# Interface edits in a nanobody designed against the ribonuclease P protein of Thermicanus

The target was the protein component of ribonuclease P from Thermicanus: MRIHRLKKSKDFSLTLKRGRSIADSSLVIYYKKNEESIPFRVGFSVGKKVGKAVERNYYKRILREMMRKYSLRIKNGYDLVIIARVGVREKGYQEIENSLLKLLKKASLLKGDFMV

The starting binder was a nanobody (VHH): EVQLVESGGGLVQAGGSLGLSCSASGLTFSANIMGWYRQAPGKQREFVARIFSGGSTNYADTVKGRFTISRDNAKNTVYLQMNSLKPEDTAVYYCSSQDSAGRFYWGQGTLVTVSS

Co-folded model of the target and the binder:
Amino acid sequence: MRIHRLKKSKDFSLTLKRGRSIADSSLVIYYKKNEESIPFRVGFSVGKKVGKAVERNYYKRILREMMRKYSLRIKNGYDLVIIARVGVREKGYQEIENSLLKLLKKASLLKGDFMV
Amino acid sequence: EVQLVESGGGLVQAGGSLGLSCSASGLTFSANIMGWYRQAPGKQREFVARIFSGGSTNYADTVKGRFTISRDNAKNTVYLQMNSLKPEDTAVYYCSSQDSAGRFYWGQGTLVTVSS
């Protein structure tokens, strides 16, 4: 399933400025309701303290792949921005994936009972 | 055909040291992210360390300052030097490789037992 990216810097910025947020040591998710976002739209960012370009590109790529993997389980009608924080450096792939799912659940961004 | 073969596991007393190595074949070693994961009995596989193609390293918080990952691209080998070992480090240690497509490859594992 292809994911729809937040393409315009304005939409990305509005999600950060006007959206709600939830975080743990590894990730921040910003989300803002937008009924026209069907399917949902998502942008990705990696904090500069996470590492150099090779490291940051790795984390951006794996987060994009995870969001694609779970795309059918995520509520539509939202614009999301997923930010990797420095804590990802201490985490393996599955730990980062679990963090993403836990935060999506806490933000009520998962459809139905997909958490089980 | 990708093959990753770990060696160096064994029994060691708490406070001791062990060096693990992993020989790789069938892949573009210098371009891949190499790493170590471990699995204790009854637990999920957990991240230990990774080393990027450019030489940057990441470590799980539980092993920082005690473990050192390194690579020798000429020998297609990744190493894990483990110092100040604790009983909770007891696990099967797996070598990992992640290619540019995000695909993971795993070795067969080598057992490390740390006795008190």
């Amino acid at each position: 399933m292809r994911i729809h990216r937040l393409k315009k810097s304005k939409d990305f910025s509005l999600t950060l400025k006007r959206g709600r947020s939830i975080a743990d040591s590894s990730l921040v998710i910003y989300y803002k309701k937008n009924e026209e976002s069907i399917p949902f739209r998502v942008g990705f960012s990696v904090g500069k303290k996470v590492g150099k370009a090779v490291e940051r590109n790795y984390y951006k790529r794996i987060l994009r792949e995870m969001m694609r993997k779970y795309s059918l389980r995520i509520k539509n009608g939202y614009d999301l921005v997923i930010i990797a924080r420095v804590g990802v450096r201490e985490k393996g792939y599955q730990e980062i994936e679990n963090s993403l799912l836990k935060l999506l659940k806490k933000a009520s961004l998962l459809k139905g009972d997909f958490m089980v | 055909e990708v093959q990753l073969v770990e060696s160096g596991g064994g029994l060691v007393q708490a406070g001791g040291s062990l060096g693990l190595s992993c020989s790789a074949s069938g892949l573009t070693f210098s371009a891949n992210i190499m790493g170590w994961y471990r699995q204790a009995p009854g637990k999920q596989r957990e991240f230990v360390a990774r080393i990027f193609s450019g030489g940057s390293t990441n470590y799980a918080d539980t092993v920082k300052g005690r473990f050192t990952i390194s690579r020798d691209n000429a020998k297609n080998t990744v190493y894990l030097q483990m110092n100040s070992l604790k009983p909770e480090d007891t696990a099967v240690y797996y070598c990992s490789s992640q290619d540019s497509a995000g695909r993971f490859y795993w070795g067969q594992g080598t057992l490390v037992t740390v006795s008190s």

Residues are numbered sequentially along each chain, not by an antibody scheme. The site had two parts. A target helix carrying E55, Y58 and Y59 met the binder's I33 (CDR1), R50, F52, S56 and N58 (CDR2), and Q98 (CDR3). Beside it, target residues R89 to Y93 met framework residues Y37, F47, D61 and K64, along with R50, N58 and CDR3 residue F104. All structures and outcomes were computed rather than measured, with each effect judged by comparing predicted interfaces.

## S53I and S100Q

The first variant, S53I with S100Q, was predicted to be neutral, and the starting design remained the current lead. Before and after, binder position 53 only grazed target V54, and position 100 only grazed target R61. Binder F52 gained packing against V54, without evident benefit.

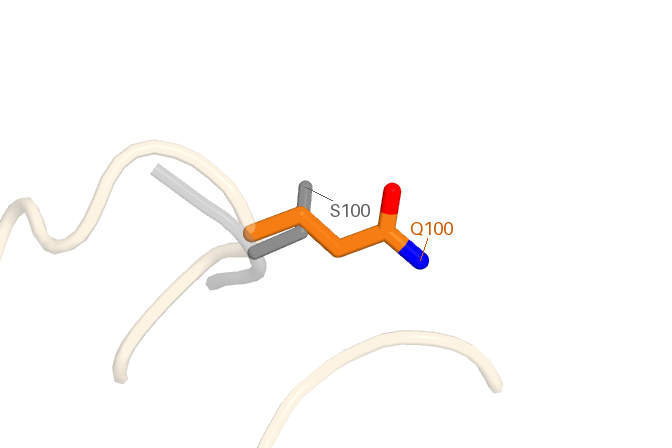
S100Q is shown with the old side chain in gray and the new in orange; target residues, blue in close-ups, are too distant to appear here. Each close-up shows one of several predicted models, with close polar atoms joined by dashes; the text counts only contacts that most of the models share.

## I33F and S100R

With I33F and S100R, computed binding went down sharply. Binder I33 had rested against target Y58, whereas S100 hardly reached target R61. The variant could not be placed reliably, but a phenyl ring may have been too bulky beside Y58.

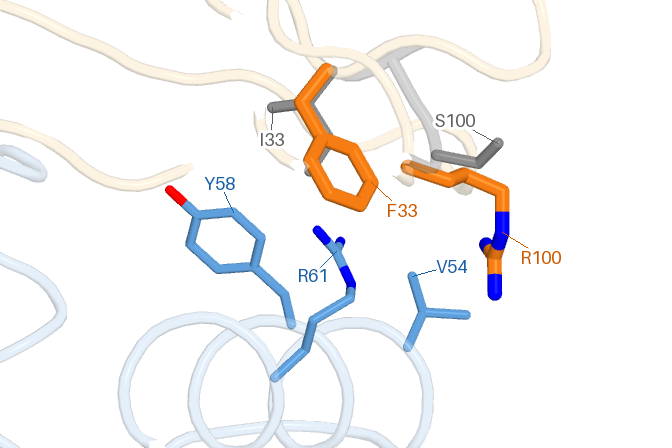
I33F and S100R are shown with target V54, Y58 and R61.

## G54S and D99G

Pairing G54S with D99G was predicted to be beneficial, and this variant became the current lead. In CDR2, the new serine packed against target V54, where glycine had made no lasting contact, and binder F52 also reached V54. In CDR3, G99 gave up the aspartate's marginal contact with target R61. The serine's packing may have helped, although the edits were not separated.

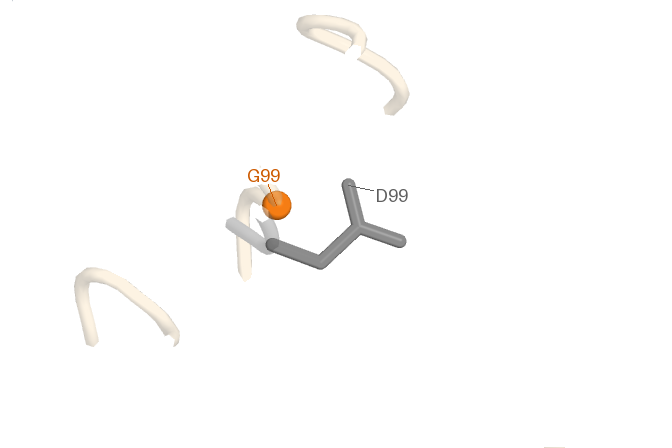
D99G is shown, with no target residue near enough to draw.

## T28I and Q98I

T28I together with Q98I was predicted to be strongly deleterious. Binder T28 had no stable contact, but Q98 had both packed against target Y58 and hydrogen-bonded to it. An isoleucine side chain cannot form that bond, which may explain why no dependable binding pose emerged.

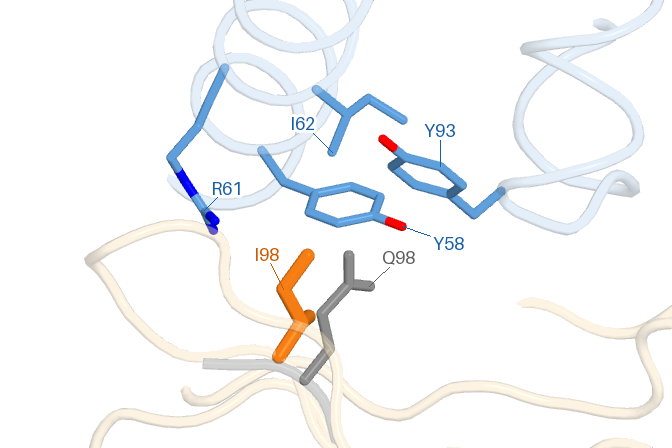
Q98I is shown with target Y58, R61, I62 and Y93.

## I33V and R103K

Computed binding went up with I33V and R103K, and both were carried forward. Valine, one carbon smaller than isoleucine, kept the packing against target Y58. Neither arginine nor lysine at CDR3 position 103 engaged the target steadily, so the contacts did not explain the gain.

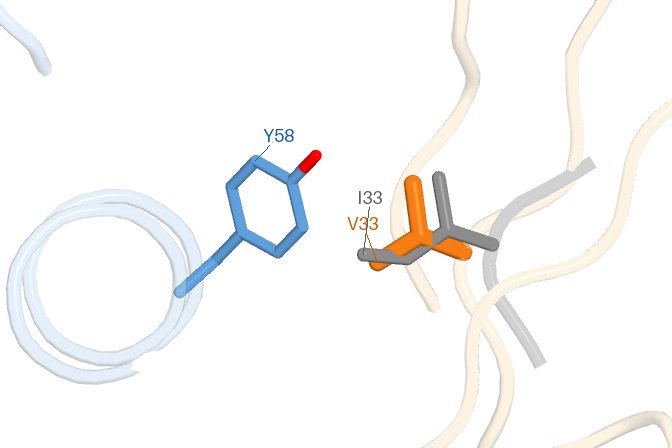
I33V is shown beside target Y58.

## F52W and Y59K

The binder edits F52W and Y59K sent computed binding far down. In the current lead, F52 lay across target V54, E55, Y58 and Y59; tryptophan kept all but V54. Its neighbours also let go: V33 lost target Y58, S54 lost target V54, and S56 lost its hydrogen bond to target E55. Binder position 59 stayed at the fringe of target R89 and E90, suggesting that the larger ring had pushed the loops off the helix.

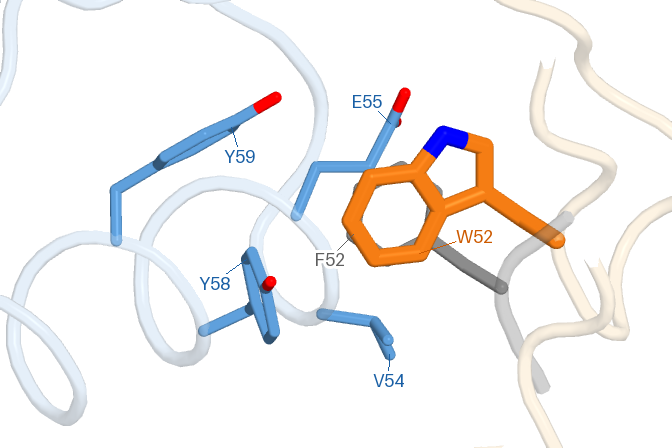
F52W is shown with target V54, E55, Y58 and Y59.

## F52N and S100G

A variant carrying F52N and S100G was predicted to be highly deleterious. No reliable pose was found. Asparagine removed the broad aromatic surface that had covered the target helix. Glycine may also have loosened CDR3, where the S100 backbone by now formed a hydrogen bond to target R61.

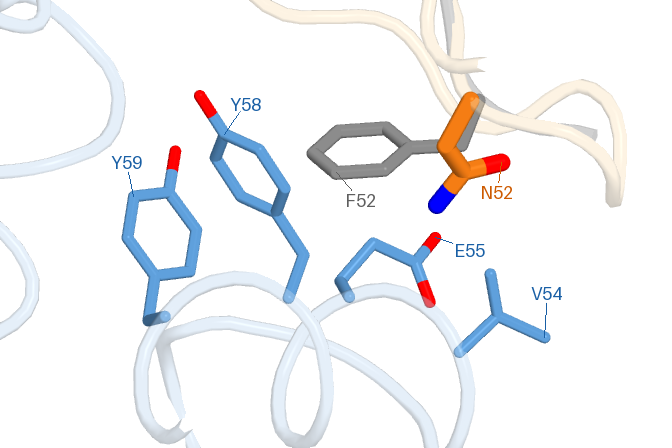
F52N, overlaid on the earlier design's pose, is shown with target V54, E55, Y58 and Y59.

## S53T and A101D

Computed binding held level with S53T and A101D, and neither was kept. Binder position 53 still brushed target V54, and position 101 still brushed target E65. An aspartate near a glutamate could be repelled, but this approach was perhaps too glancing to matter.

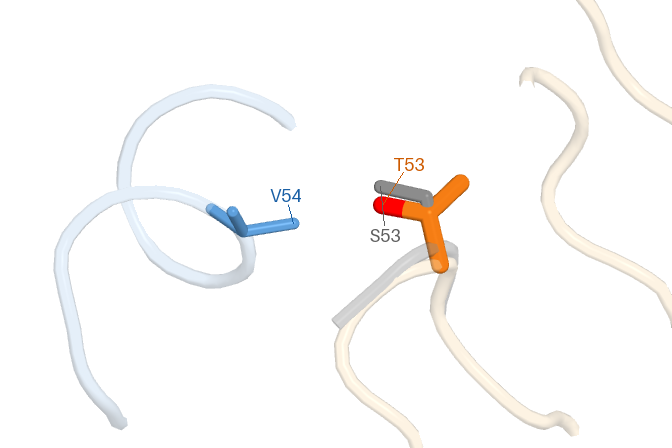
S53T is shown beside target V54.

## S100K

On its own, S100K was predicted to be neutral and was not adopted. The backbone hydrogen bond to target R61 disappeared, and lysine found no steady partner, which suggested that the bond contributed little.

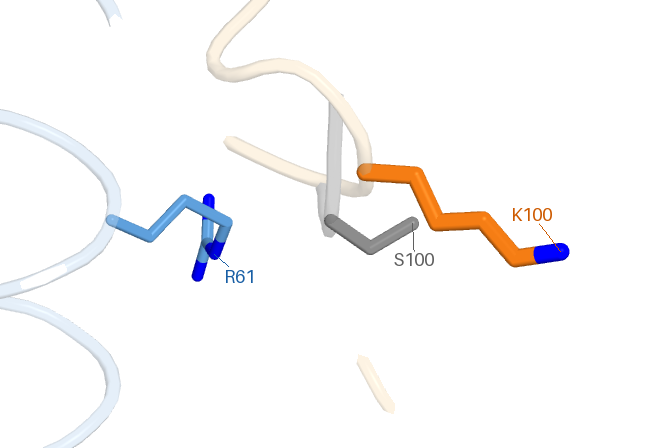
S100K is shown with target R61.

## S53N

S53N left computed binding essentially unchanged, and the current lead stood. Like serine, isoleucine and threonine, asparagine only skimmed target V54, consistent with a tolerant position at the rim of the interface.

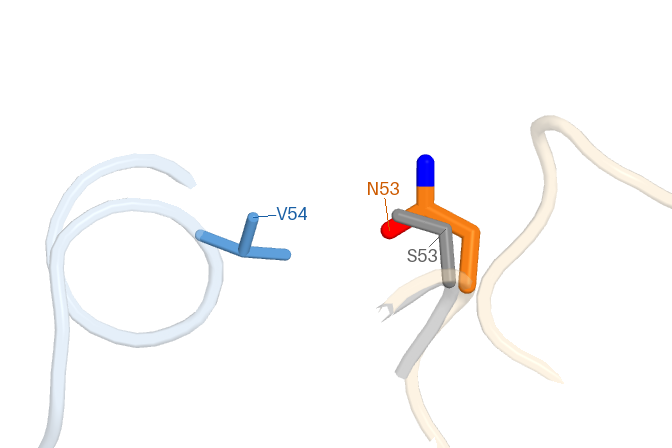
S53N is shown with target V54.

## R50Y and S56L

Computed binding went down steeply when R50Y was combined with S56L. Binder R50 had bridged the two parts of the site, hydrogen-bonding to target Y59 and the backbone of K91, while S56 had bonded to target E55. Tyrosine lacks arginine's multiple donors and leucine has no hydroxyl, so either edit could explain why the variant had no credible pose.

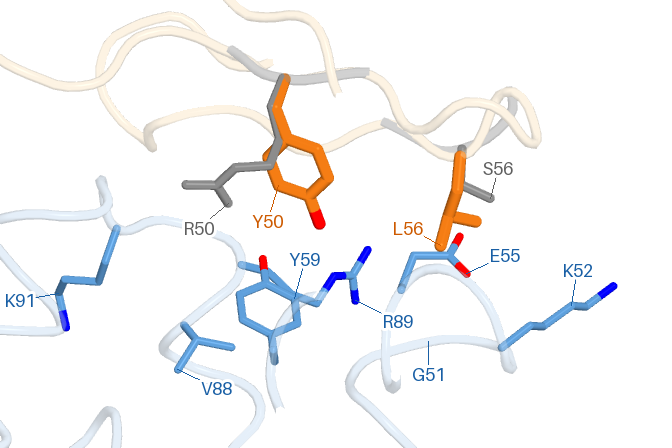
R50Y and S56L, overlaid on the earlier design's pose, are shown with target residues including E55, Y59 and K91.

## N58Q and F104V

N58Q with F104V was predicted to be strongly deleterious. Glutamine nevertheless kept the hydrogen bond to target Y59 and the packing against R89, and valine still met target Y93. The contact lost was between binder F52 and target Y59. A longer amide may have shifted that tyrosine, or valine may have covered Y93 less fully, but the contacts explained the size of the drop poorly.

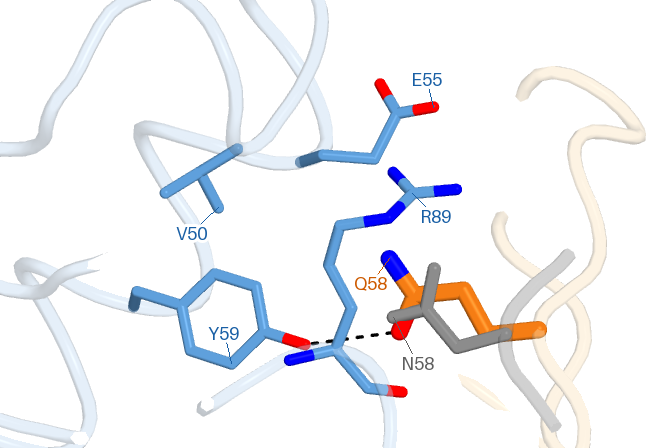
N58Q is shown with target V50, E55, Y59 and R89.

## Q98E and G99D

The predicted effect of Q98E and G99D was neutral, so the current lead was retained. Glutamate, similar in shape to glutamine, preserved both the hydrogen bond and the packing with target Y58. The aspartate restored at binder position 99 made only slight contact with target R61, as glycine did in the current lead.

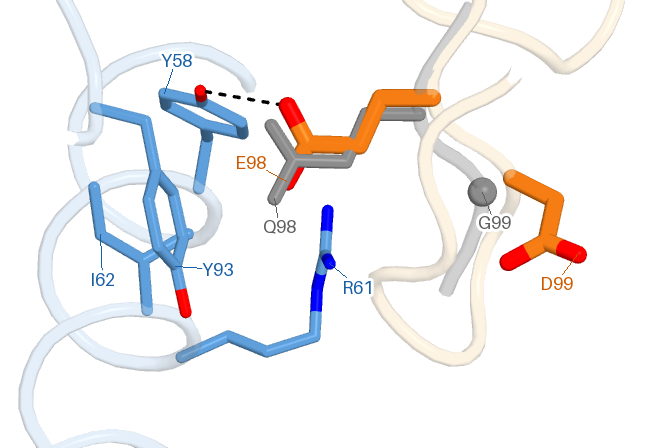
Q98E and G99D are shown with target Y58, R61, I62 and Y93.

## S56Y and S100E

With S56Y and S100E, computed binding went down. Tyrosine still lay against target E55 but lost the serine's hydrogen bond, and E100 lost the backbone bond to target R61. Since S100K had shed the latter without cost, position 56 was the likelier cause, although the added negative charge could have contributed.

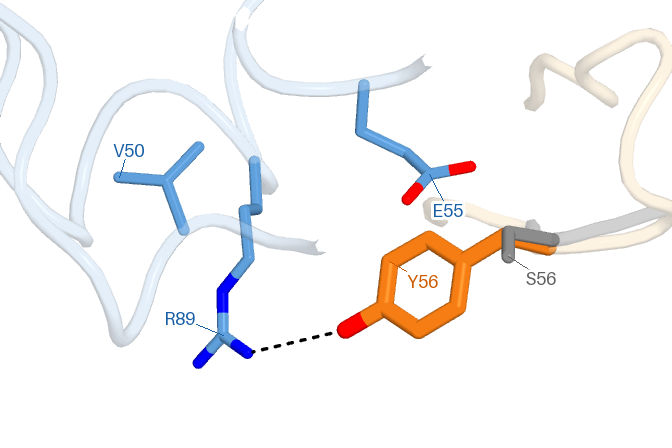
S56Y is shown with target V50, E55 and R89.

## S53G and N58Y

Combining S53G and N58Y was predicted to be severely deleterious. The complex could not be modelled with confidence. Binder N58 had fitted against target Y59 and R89, where a tyrosine ring was probably too large. Position 53 had been tolerant, though glycine could have made CDR2 more flexible.

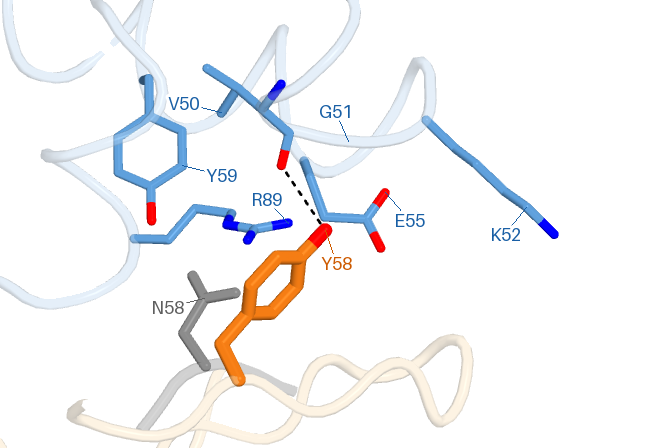
N58Y is shown with target residues including E55, Y59 and R89.

## S100R

Computed binding stayed about the same with S100R alone, and the edit was set aside. The backbone hydrogen bond to target R61 gave way to a faint contact. This pointed to I33F as the damaging half of the earlier pair, although that pair had been made in the starting design.

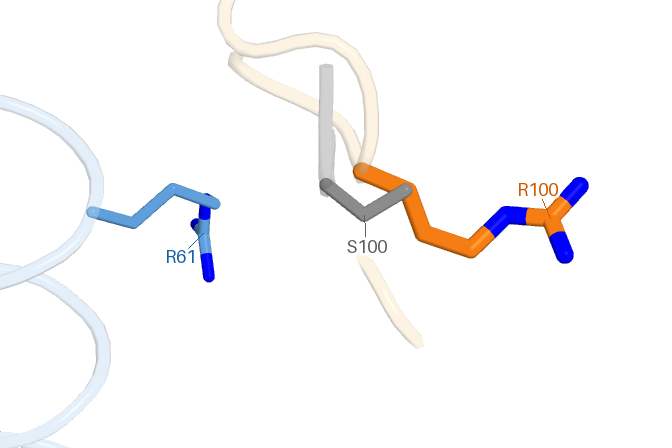
S100R is shown beside target R61.

## V33G and N58G

V33G and N58G brought computed binding down by a large margin. Without side chains, binder position 33 lost target Y58, while position 58 lost its hydrogen bond to target Y59 and scarcely reached R89. A new bond from binder R50 to the backbone of target R89 evidently did not compensate.

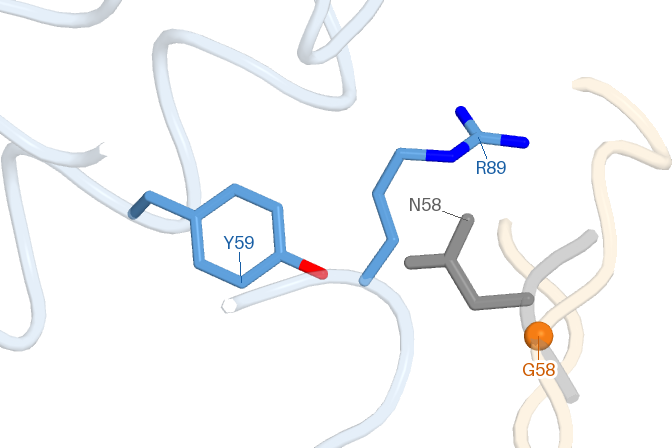
N58G is shown with target Y59 and R89.

## G99R

The single edit G99R was predicted to be beneficial and entered the current lead. The arginine itself made no persistent contact with the target, but nearby binder A101 now packed against target E65. The benefit therefore appeared indirect, perhaps arising from a change in the shape of CDR3.

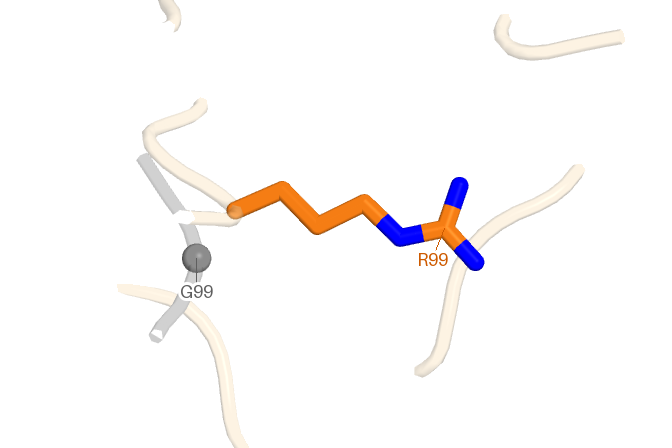
G99R is shown, with no target residue within drawing distance.

## The design with I33V, G54S, D99R and R103K

The G99R variant was the best overall. Its computed binding was far above that of the starting design, and its interface was predicted with moderate confidence.

Its sequence was: EVQLVESGGGLVQAGGSLGLSCSASGLTFSANVMGWYRQAPGKQREFVARIFSSGSTNYADTVKGRFTISRDNAKNTVYLQMNSLKPEDTAVYYCSSQRSAGKFYWGQGTLVTVSS

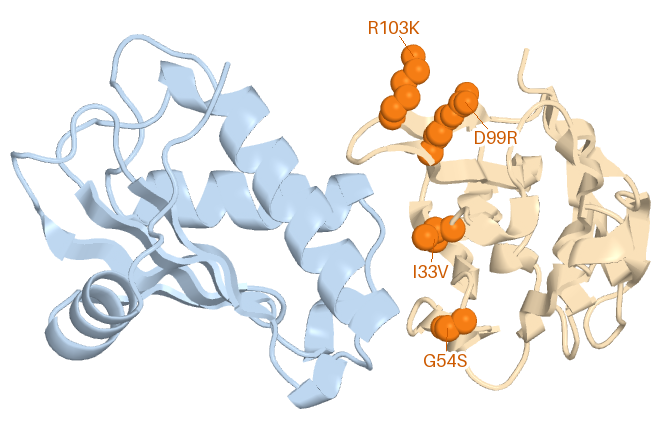
The final complex is shown with the target in pale blue, the binder in pale orange and the side chains that differ from the start as orange spheres.

## What the predictions favored

Against the target helix, the predictions favored a close fit of side chains: a small branched hydrophobic residue at binder position 33 for target Y58, phenylalanine at 52 across target V54, E55, Y58 and Y59, and possibly serine at 54. Around these, they favored hydrogen-bonding groups of matched length: arginine at 50 for target Y59 and the K91 backbone, serine at 56 for target E55, asparagine at 58 for target Y59, and glutamine or glutamate at 98 for target Y58.

The target stretch from E90 to Y93 was covered by the binder's aromatic Y37, F47 and F104, with a salt bridge from K64 to target E90; of these, only F104 was varied. In CDR3, arginine was favored at 99, and the small A101 ended up against target R61, I62 and E65. Binder positions 53 and 100 accepted several substitutions without predicted gain.

The predictions disfavored larger side chains at binder positions 33, 52, 56 and 58, glycine at 33 or 58, loss of the ring at 52 or 104, tyrosine at 50 and isoleucine at 98. Each of these was tested alongside another edit, so its individual cost remains an inference.